Designing a Minibinder for RamA

How can a small protein cover exposed aromatic rings when they sit among positive charges? Rings favor shelter from water, while charged groups need either water or a partner. This is the problem posed by a largely helical site on RamA, from Enterobacterales. Every structure here is computed, and every effect on binding is assessed from those models rather than measured.

The target: MKKEIIDDLITWINSDLTRPLKIKDVARKAGYSKWHLQRVFYNITNQKLGNYIRERRLAQAANDLKCTDDRIIDISMKYGYDSQQSFSRVFVRRYQITPLSYRRMGRTANNQCINAHNV

The starting minibinder, 64 residues long: MSEKQKIKKEIIKILEEILDSIYNFGEKNEEKMESDGELKKIYDEIDKIIDKVFDVLYAVKAIN

Two binder helices face the site. Ile22 and Tyr23 from the first, with Tyr43, Ile46 and Ile50 from the second, surround the target's Trp35, while the binder's Phe54 lies against the target's Tyr42. Each trial alters the best design so far, called the template, and is judged against it. Changes always refer to binder residues.

Does Tyr23→Phe improve complementarity with the target? No, predicted binding worsens. The tyrosine, on the first helix, rests against the target's Trp35, Gln38, Arg39 and Tyr42. Phenylalanine lacks only the hydroxyl, yet the variant cannot be placed reliably, and the contacts do not explain why. The template stays.

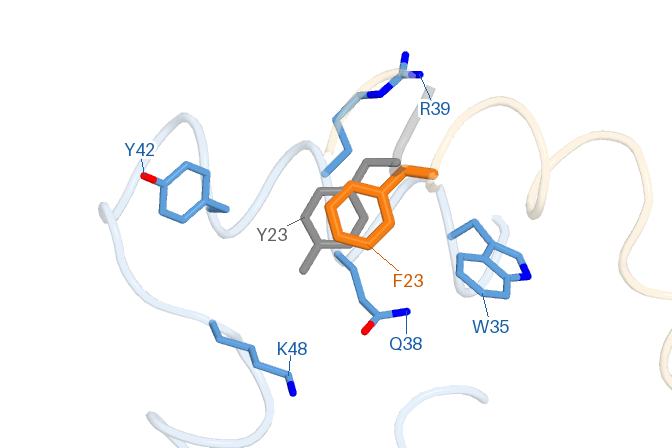
Tyr23→Phe, with the old side chain gray, the new one orange, and target residues including Trp35, Arg39 and Tyr42 blue. Throughout, dashed lines are the polar contacts of just the one model drawn; the description keeps to bonds found in a majority of the models.

Gain, loss or no change from Tyr58→Ile? Essentially no change is predicted. On the second helix, tyrosine only grazes the target's Gln47, Lys48 and Asn51, whereas isoleucine settles against Lys48. Elsewhere, the binder's Asn24 and Glu27 lose their polar links to the target's Arg39, so gains and losses may cancel. The change is not kept.

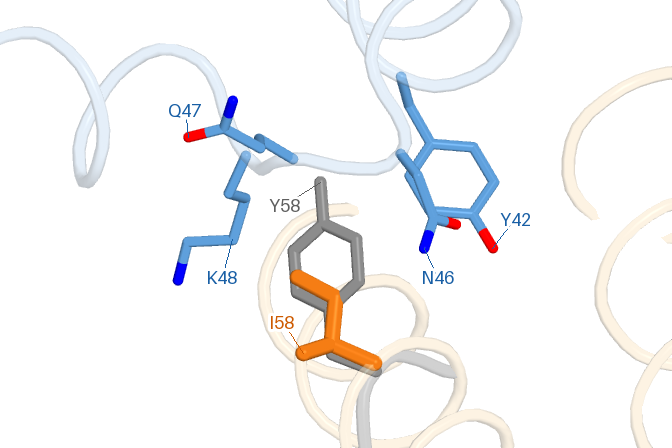
Tyr58→Ile near target Gln47 and Lys48, with the old binder laid onto the new pose.

Do Leu19→Lys, Gly26→Leu and Phe54→Trp together hurt or help? They hurt predicted binding, and no dependable pose emerges. In the template, Leu19 and Phe54 both touch the target's Tyr42, and Gly26 lies close to its Trp35. A charge in a nonpolar contact or extra bulk in a tight space could be responsible. All three are dropped.

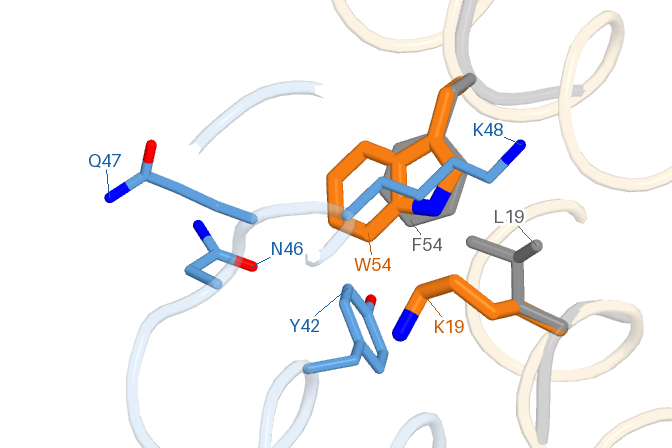
Phe54→Trp and Leu19→Lys, overlaid on the template's pose near target Tyr42 and Lys48.

Would you expect Glu30→Arg, Ile50→Leu and Phe54→Ile to help the binder engage? No, they should hinder it greatly, by prediction. Glu30 hydrogen-bonds to the target's Ser33 and the backbone of Lys34 and Trp35, a role arginine probably fills poorly. The other changes reshape side chains that meet the target's Trp35, Tyr42 and Lys48. The new contacts are uncertain, and the template stands.

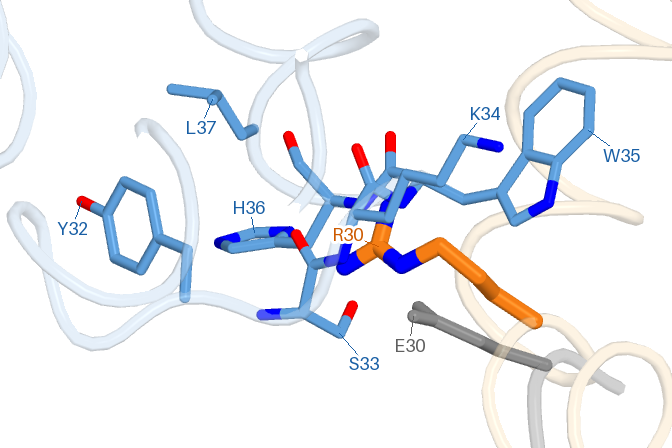
Glu30→Arg, overlaid on the template's pose near target Ser33, Lys34 and Trp35.

Do Glu16→Tyr, Glu27→Gln and Phe54→Gly hurt binding? Yes, the predicted loss is large, with no trustworthy pose. Glutamine lacks the charge behind Glu27's salt bridge to the target's Arg39, and glycine removes the whole ring that lay against the target's Tyr42. Glu16 only brushes that tyrosine. The effects cannot be separated, and none of the changes is retained.

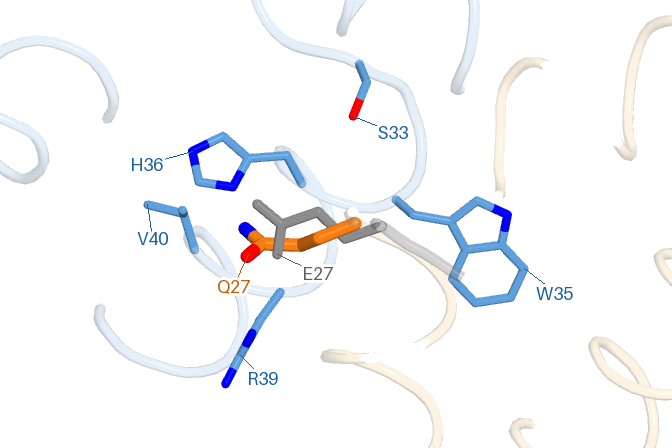
Glu27→Gln, overlaid on the template's pose near target Trp35, His36 and Arg39.

Does Phe54→Thr alone make a weaker binder? Yes, it is predicted to be weaker, so phenylalanine stays. The ring spans the target's Tyr42, Gln47 and Lys48. The variant's placement is uncertain, but a short, polar threonine probably cannot cover the same surface.

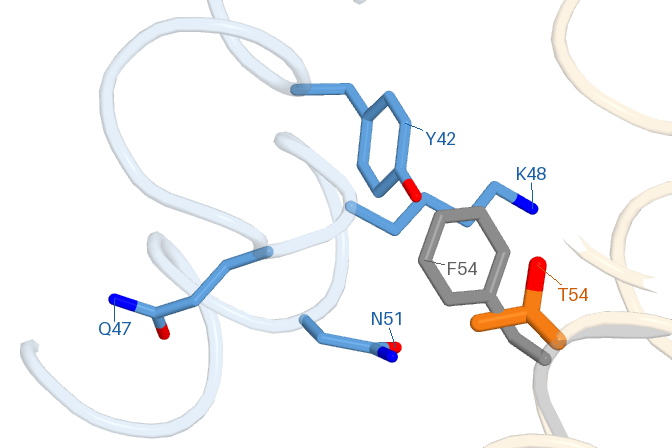
Phe54→Thr, overlaid on the template's pose near target Tyr42, Gln47 and Lys48.

Do Asp20→Glu, Glu34→Lys and Tyr58→Phe improve the fit? Yes, predicted binding improves greatly, and all three enter the template. On the first helix, Asp20 scarcely reaches the target's Arg39, but glutamate, one carbon longer, forms a salt bridge with it. Phe58 nestles against the target's Tyr42, Gln47 and Lys48, where tyrosine made only glancing contact. The binder's new Lys34 has no steady partner. The bridge and the ring packing are plausible causes, though neither is tested alone.

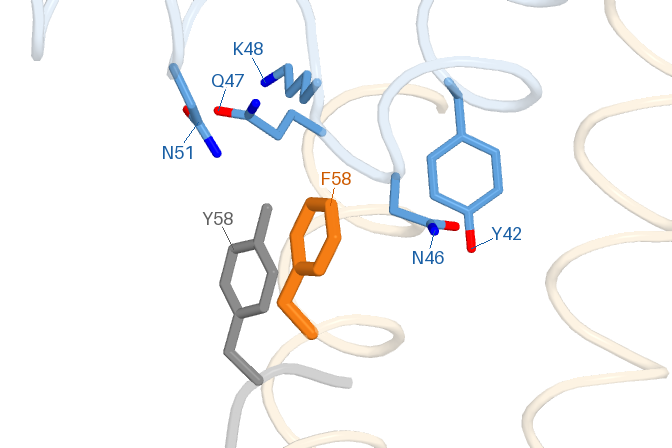
Tyr58→Phe beside target Tyr42, Gln47 and Lys48.

Gain, loss or no change from Glu27→Met, Ile50→Gln and Phe58→Glu? A large predicted loss, so they are discarded. In this template, Glu27 hydrogen-bonds to the target's Ser33, Ile50 touches its Trp35, and Phe58 covers its Tyr42. Removing a polar link while making two nonpolar contacts polar may be too costly, although no reliable pose confirms this.

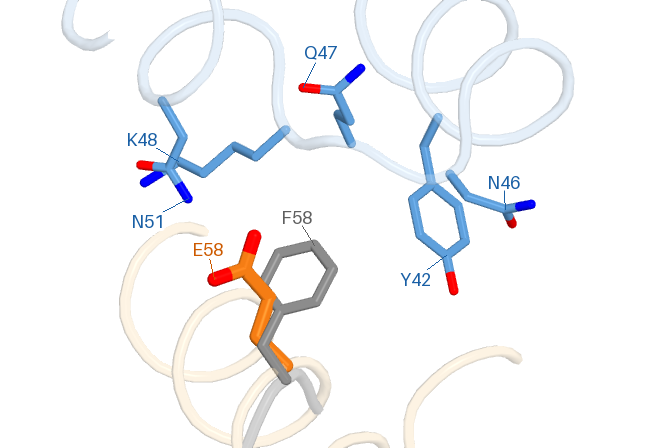
Phe58→Glu, overlaid on the template's pose near target Tyr42, Gln47 and Lys48.

Would you say Glu30→Val, Ile46→Met and Phe54→Asp hurt or help? They hurt badly in the prediction, leaving the pose unresolved. Valine's side chain cannot make Glu30's hydrogen bond to the target's Trp35, and methionine is more flexible than the isoleucine touching that ring. Aspartate puts a small charged group where Phe54 met the target's Tyr42 and Lys48. Any of these could contribute, and the template is unchanged.

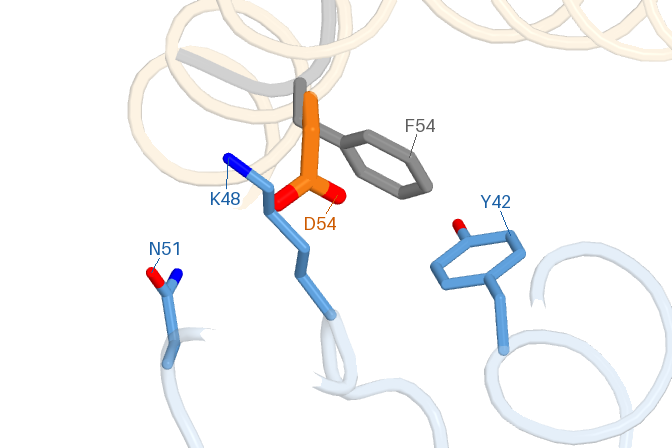
Phe54→Asp, overlaid on the template's pose near target Tyr42 and Lys48.

Would you expect Tyr23→Phe to help the present template engage the target? Yes, this time it is predicted to help, and it is carried forward. Both rings contact the target's Trp35, Gln38 and Arg39. The differences lie elsewhere: binder Asp55 gains a salt bridge to target Lys48 and binder Phe58 reaches target Asn46, while binder Tyr43 loses a hydrogen bond to target Lys34. The same change set the starting design back, so its effect appears to depend on the changes adopted since.

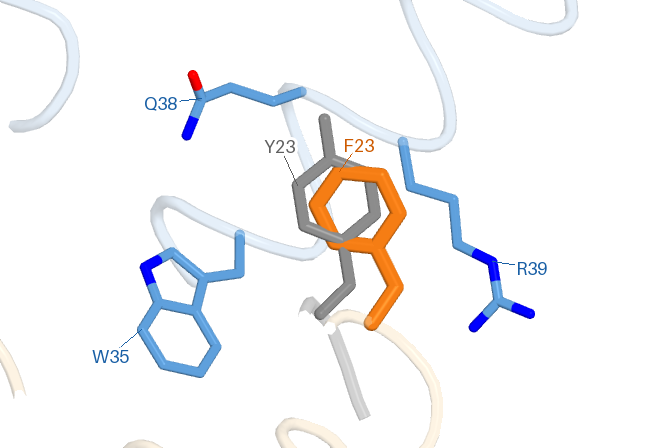
Tyr23→Phe beside target Trp35, Gln38 and Arg39.

Does Glu30→Tyr hurt binding? Yes, modelled binding falls, and glutamate stays. Tyrosine lies against the target's Ser33 and Trp35 but loses the hydrogen bonds to Ser33 and the Trp35 backbone. A new hydrogen bond from binder Glu27 to target His36 apparently does not compensate.

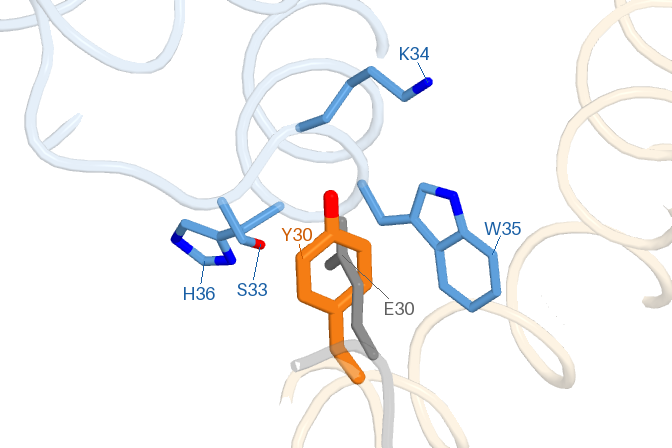
Glu30→Tyr beside target Ser33, Trp35 and His36.

Do Glu30→Val, Ile50→Gln and Phe54→Asp make a weaker binder? Yes, far weaker by prediction, and they are set aside. Valine gives up glutamate's hydrogen-bonding group, while the other two put polar groups where nonpolar ones met the target's Trp35 and Tyr42. The chemistry seems mismatched at each position, but there is no credible pose to check.

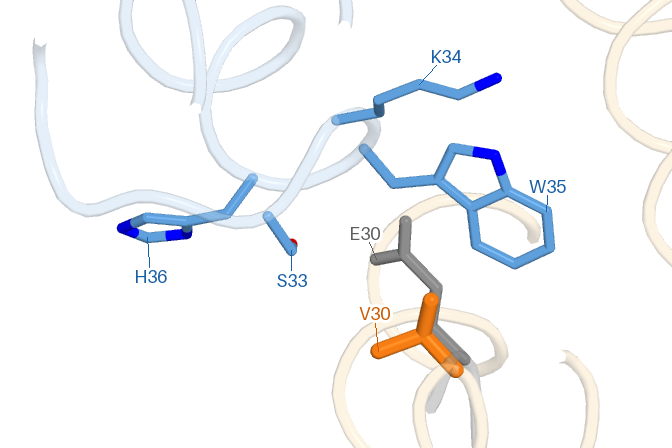
Glu30→Val, overlaid on the template's pose near target Ser33 and Trp35.

Does Ile22→Ser improve complementarity? No, computed binding worsens sharply. Isoleucine, on the first helix, presses against the target's Trp35, which the small, polar serine hardly reaches. The binder's Glu30 also loses its packing against that ring. Opening the tryptophan's enclosure is the likely cost, and Ile22 remains.

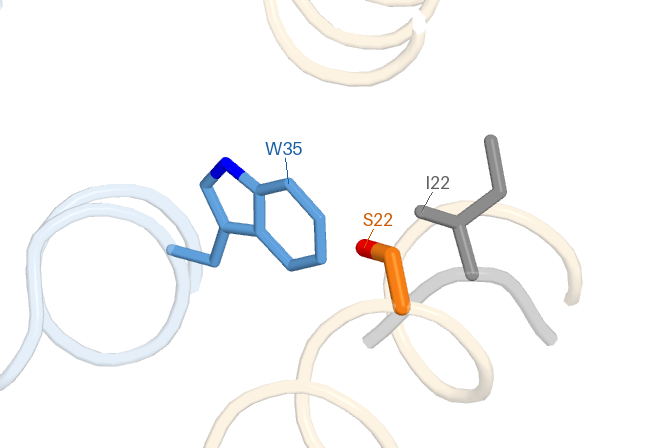
Ile22→Ser beside target Trp35.

Gain, loss or no change from Glu30→Arg on its own? A large loss is predicted. Arginine touches the target's Ser33 but keeps neither glutamate's hydrogen bonds nor its contact with Trp35, although binder Glu27 again bonds to target His36. A carboxylate can accept hydrogen bonds near the start of a target helix, whereas arginine is a donor and may also be repelled by the target's Lys34. The template keeps glutamate.

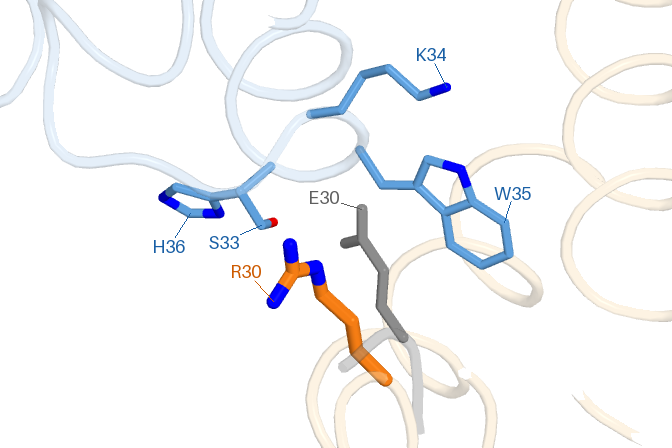
Glu30→Arg beside target Ser33, Lys34 and Trp35.

Do Glu16→Lys, Glu20→Gln and Asp55→Pro hurt or help? They hurt predicted binding severely and are not adopted. In the template, these acids bond to the target's Tyr42, Arg39 and Lys48, respectively. The variant has no convincing pose. It sheds negative charge opposite a positive surface, and proline may also distort the second helix.

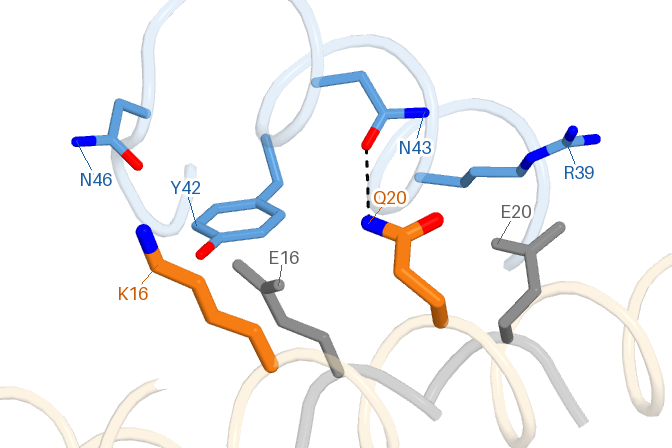
Glu16→Lys and Glu20→Gln near target Arg39 and Tyr42.

Would you expect Phe54→Val to help engagement? No, it is predicted to hinder it greatly. Valine keeps contact with the target's Lys48 but loses Tyr42. Being nonpolar is apparently not enough here, and insufficient reach would also fit the threonine result. Phe54 stays.

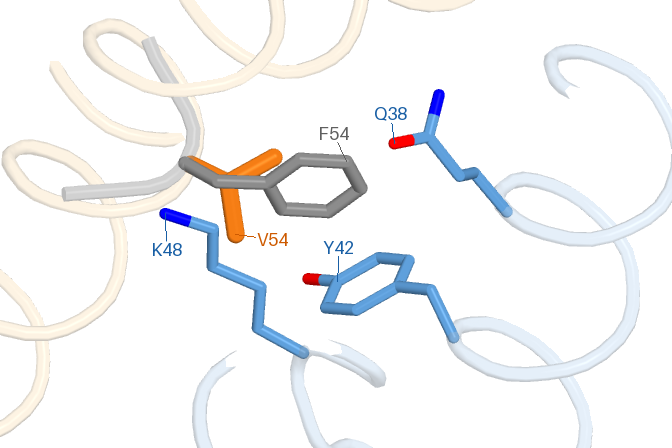
Phe54→Val beside target Gln38, Tyr42 and Lys48.

Do Glu20→Asp, Asp36→Asn and Ile46→Leu hurt binding? Yes, the computed loss is large, and the template holds. Asp20 still forms the salt bridge to the target's Arg39, and binder position 36, in a loop, has no steady contact either way. However, Leu46 only skims the target's Trp35, binder Ile22 loses its packing there, and binder Glu27 loses its bridge to Arg39. Looser packing may outweigh new hydrogen bonds to Trp35 from binder Gly26 and Glu30, but no single change can be blamed.

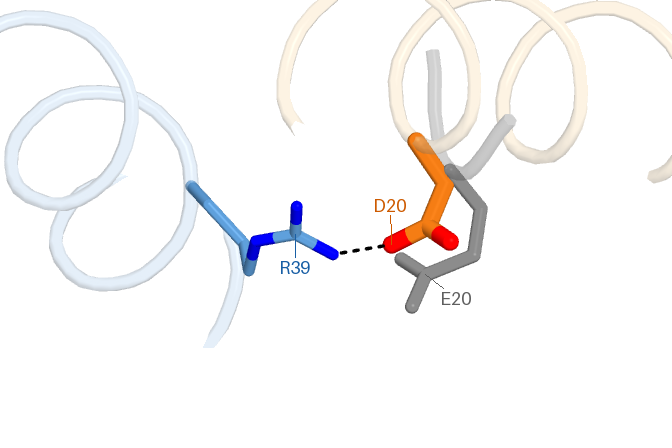
Glu20→Asp beside target Arg39.

The best design carries Asp20→Glu, Tyr23→Phe, Glu34→Lys and Tyr58→Phe. Its interface is modelled with confidence, and its predicted binding is far better than that of the starting design.

Its sequence: MSEKQKIKKEIIKILEEILESIFNFGEKNEEKMKSDGELKKIYDEIDKIIDKVFDVLFAVKAIN

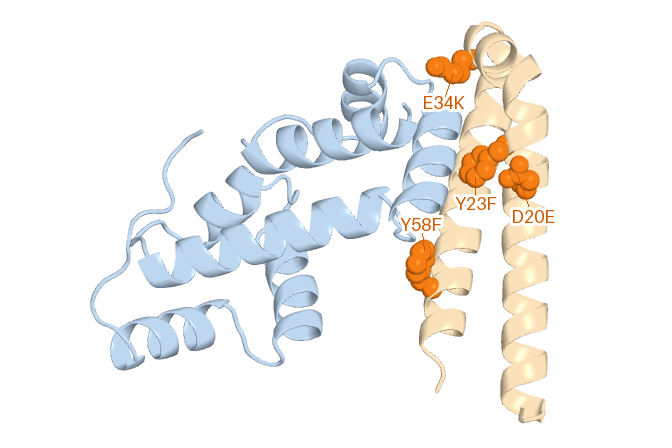
The final complex, with the target pale blue, the binder pale orange, and side chains that differ from the start as orange spheres.

So what does RamA want from a binder? The predictions favor a close, largely nonpolar enclosure for its Trp35, built from binder Ile22, Phe23, Tyr43, Ile46 and Ile50, with phenylalanine preferred at 23 only in the later setting. Over the target's Tyr42 and the loop bearing Lys48, they favor phenylalanines at binder positions 54 and 58.

Around these rings, the models favor acids. Binder Glu30 accepts hydrogen bonds from target Ser33 and the Trp35 backbone. The binder's Glu20 and Glu27 pair with target Arg39, its Asp47 with target Lys34, and its Asp51 and Asp55 with target Lys48, though these bridges are not tested singly. The predictions argue against small or polar side chains at binder positions 22 and 54, against tyrosine or arginine at 30 and, more tentatively, against stripping negative charge from the rim.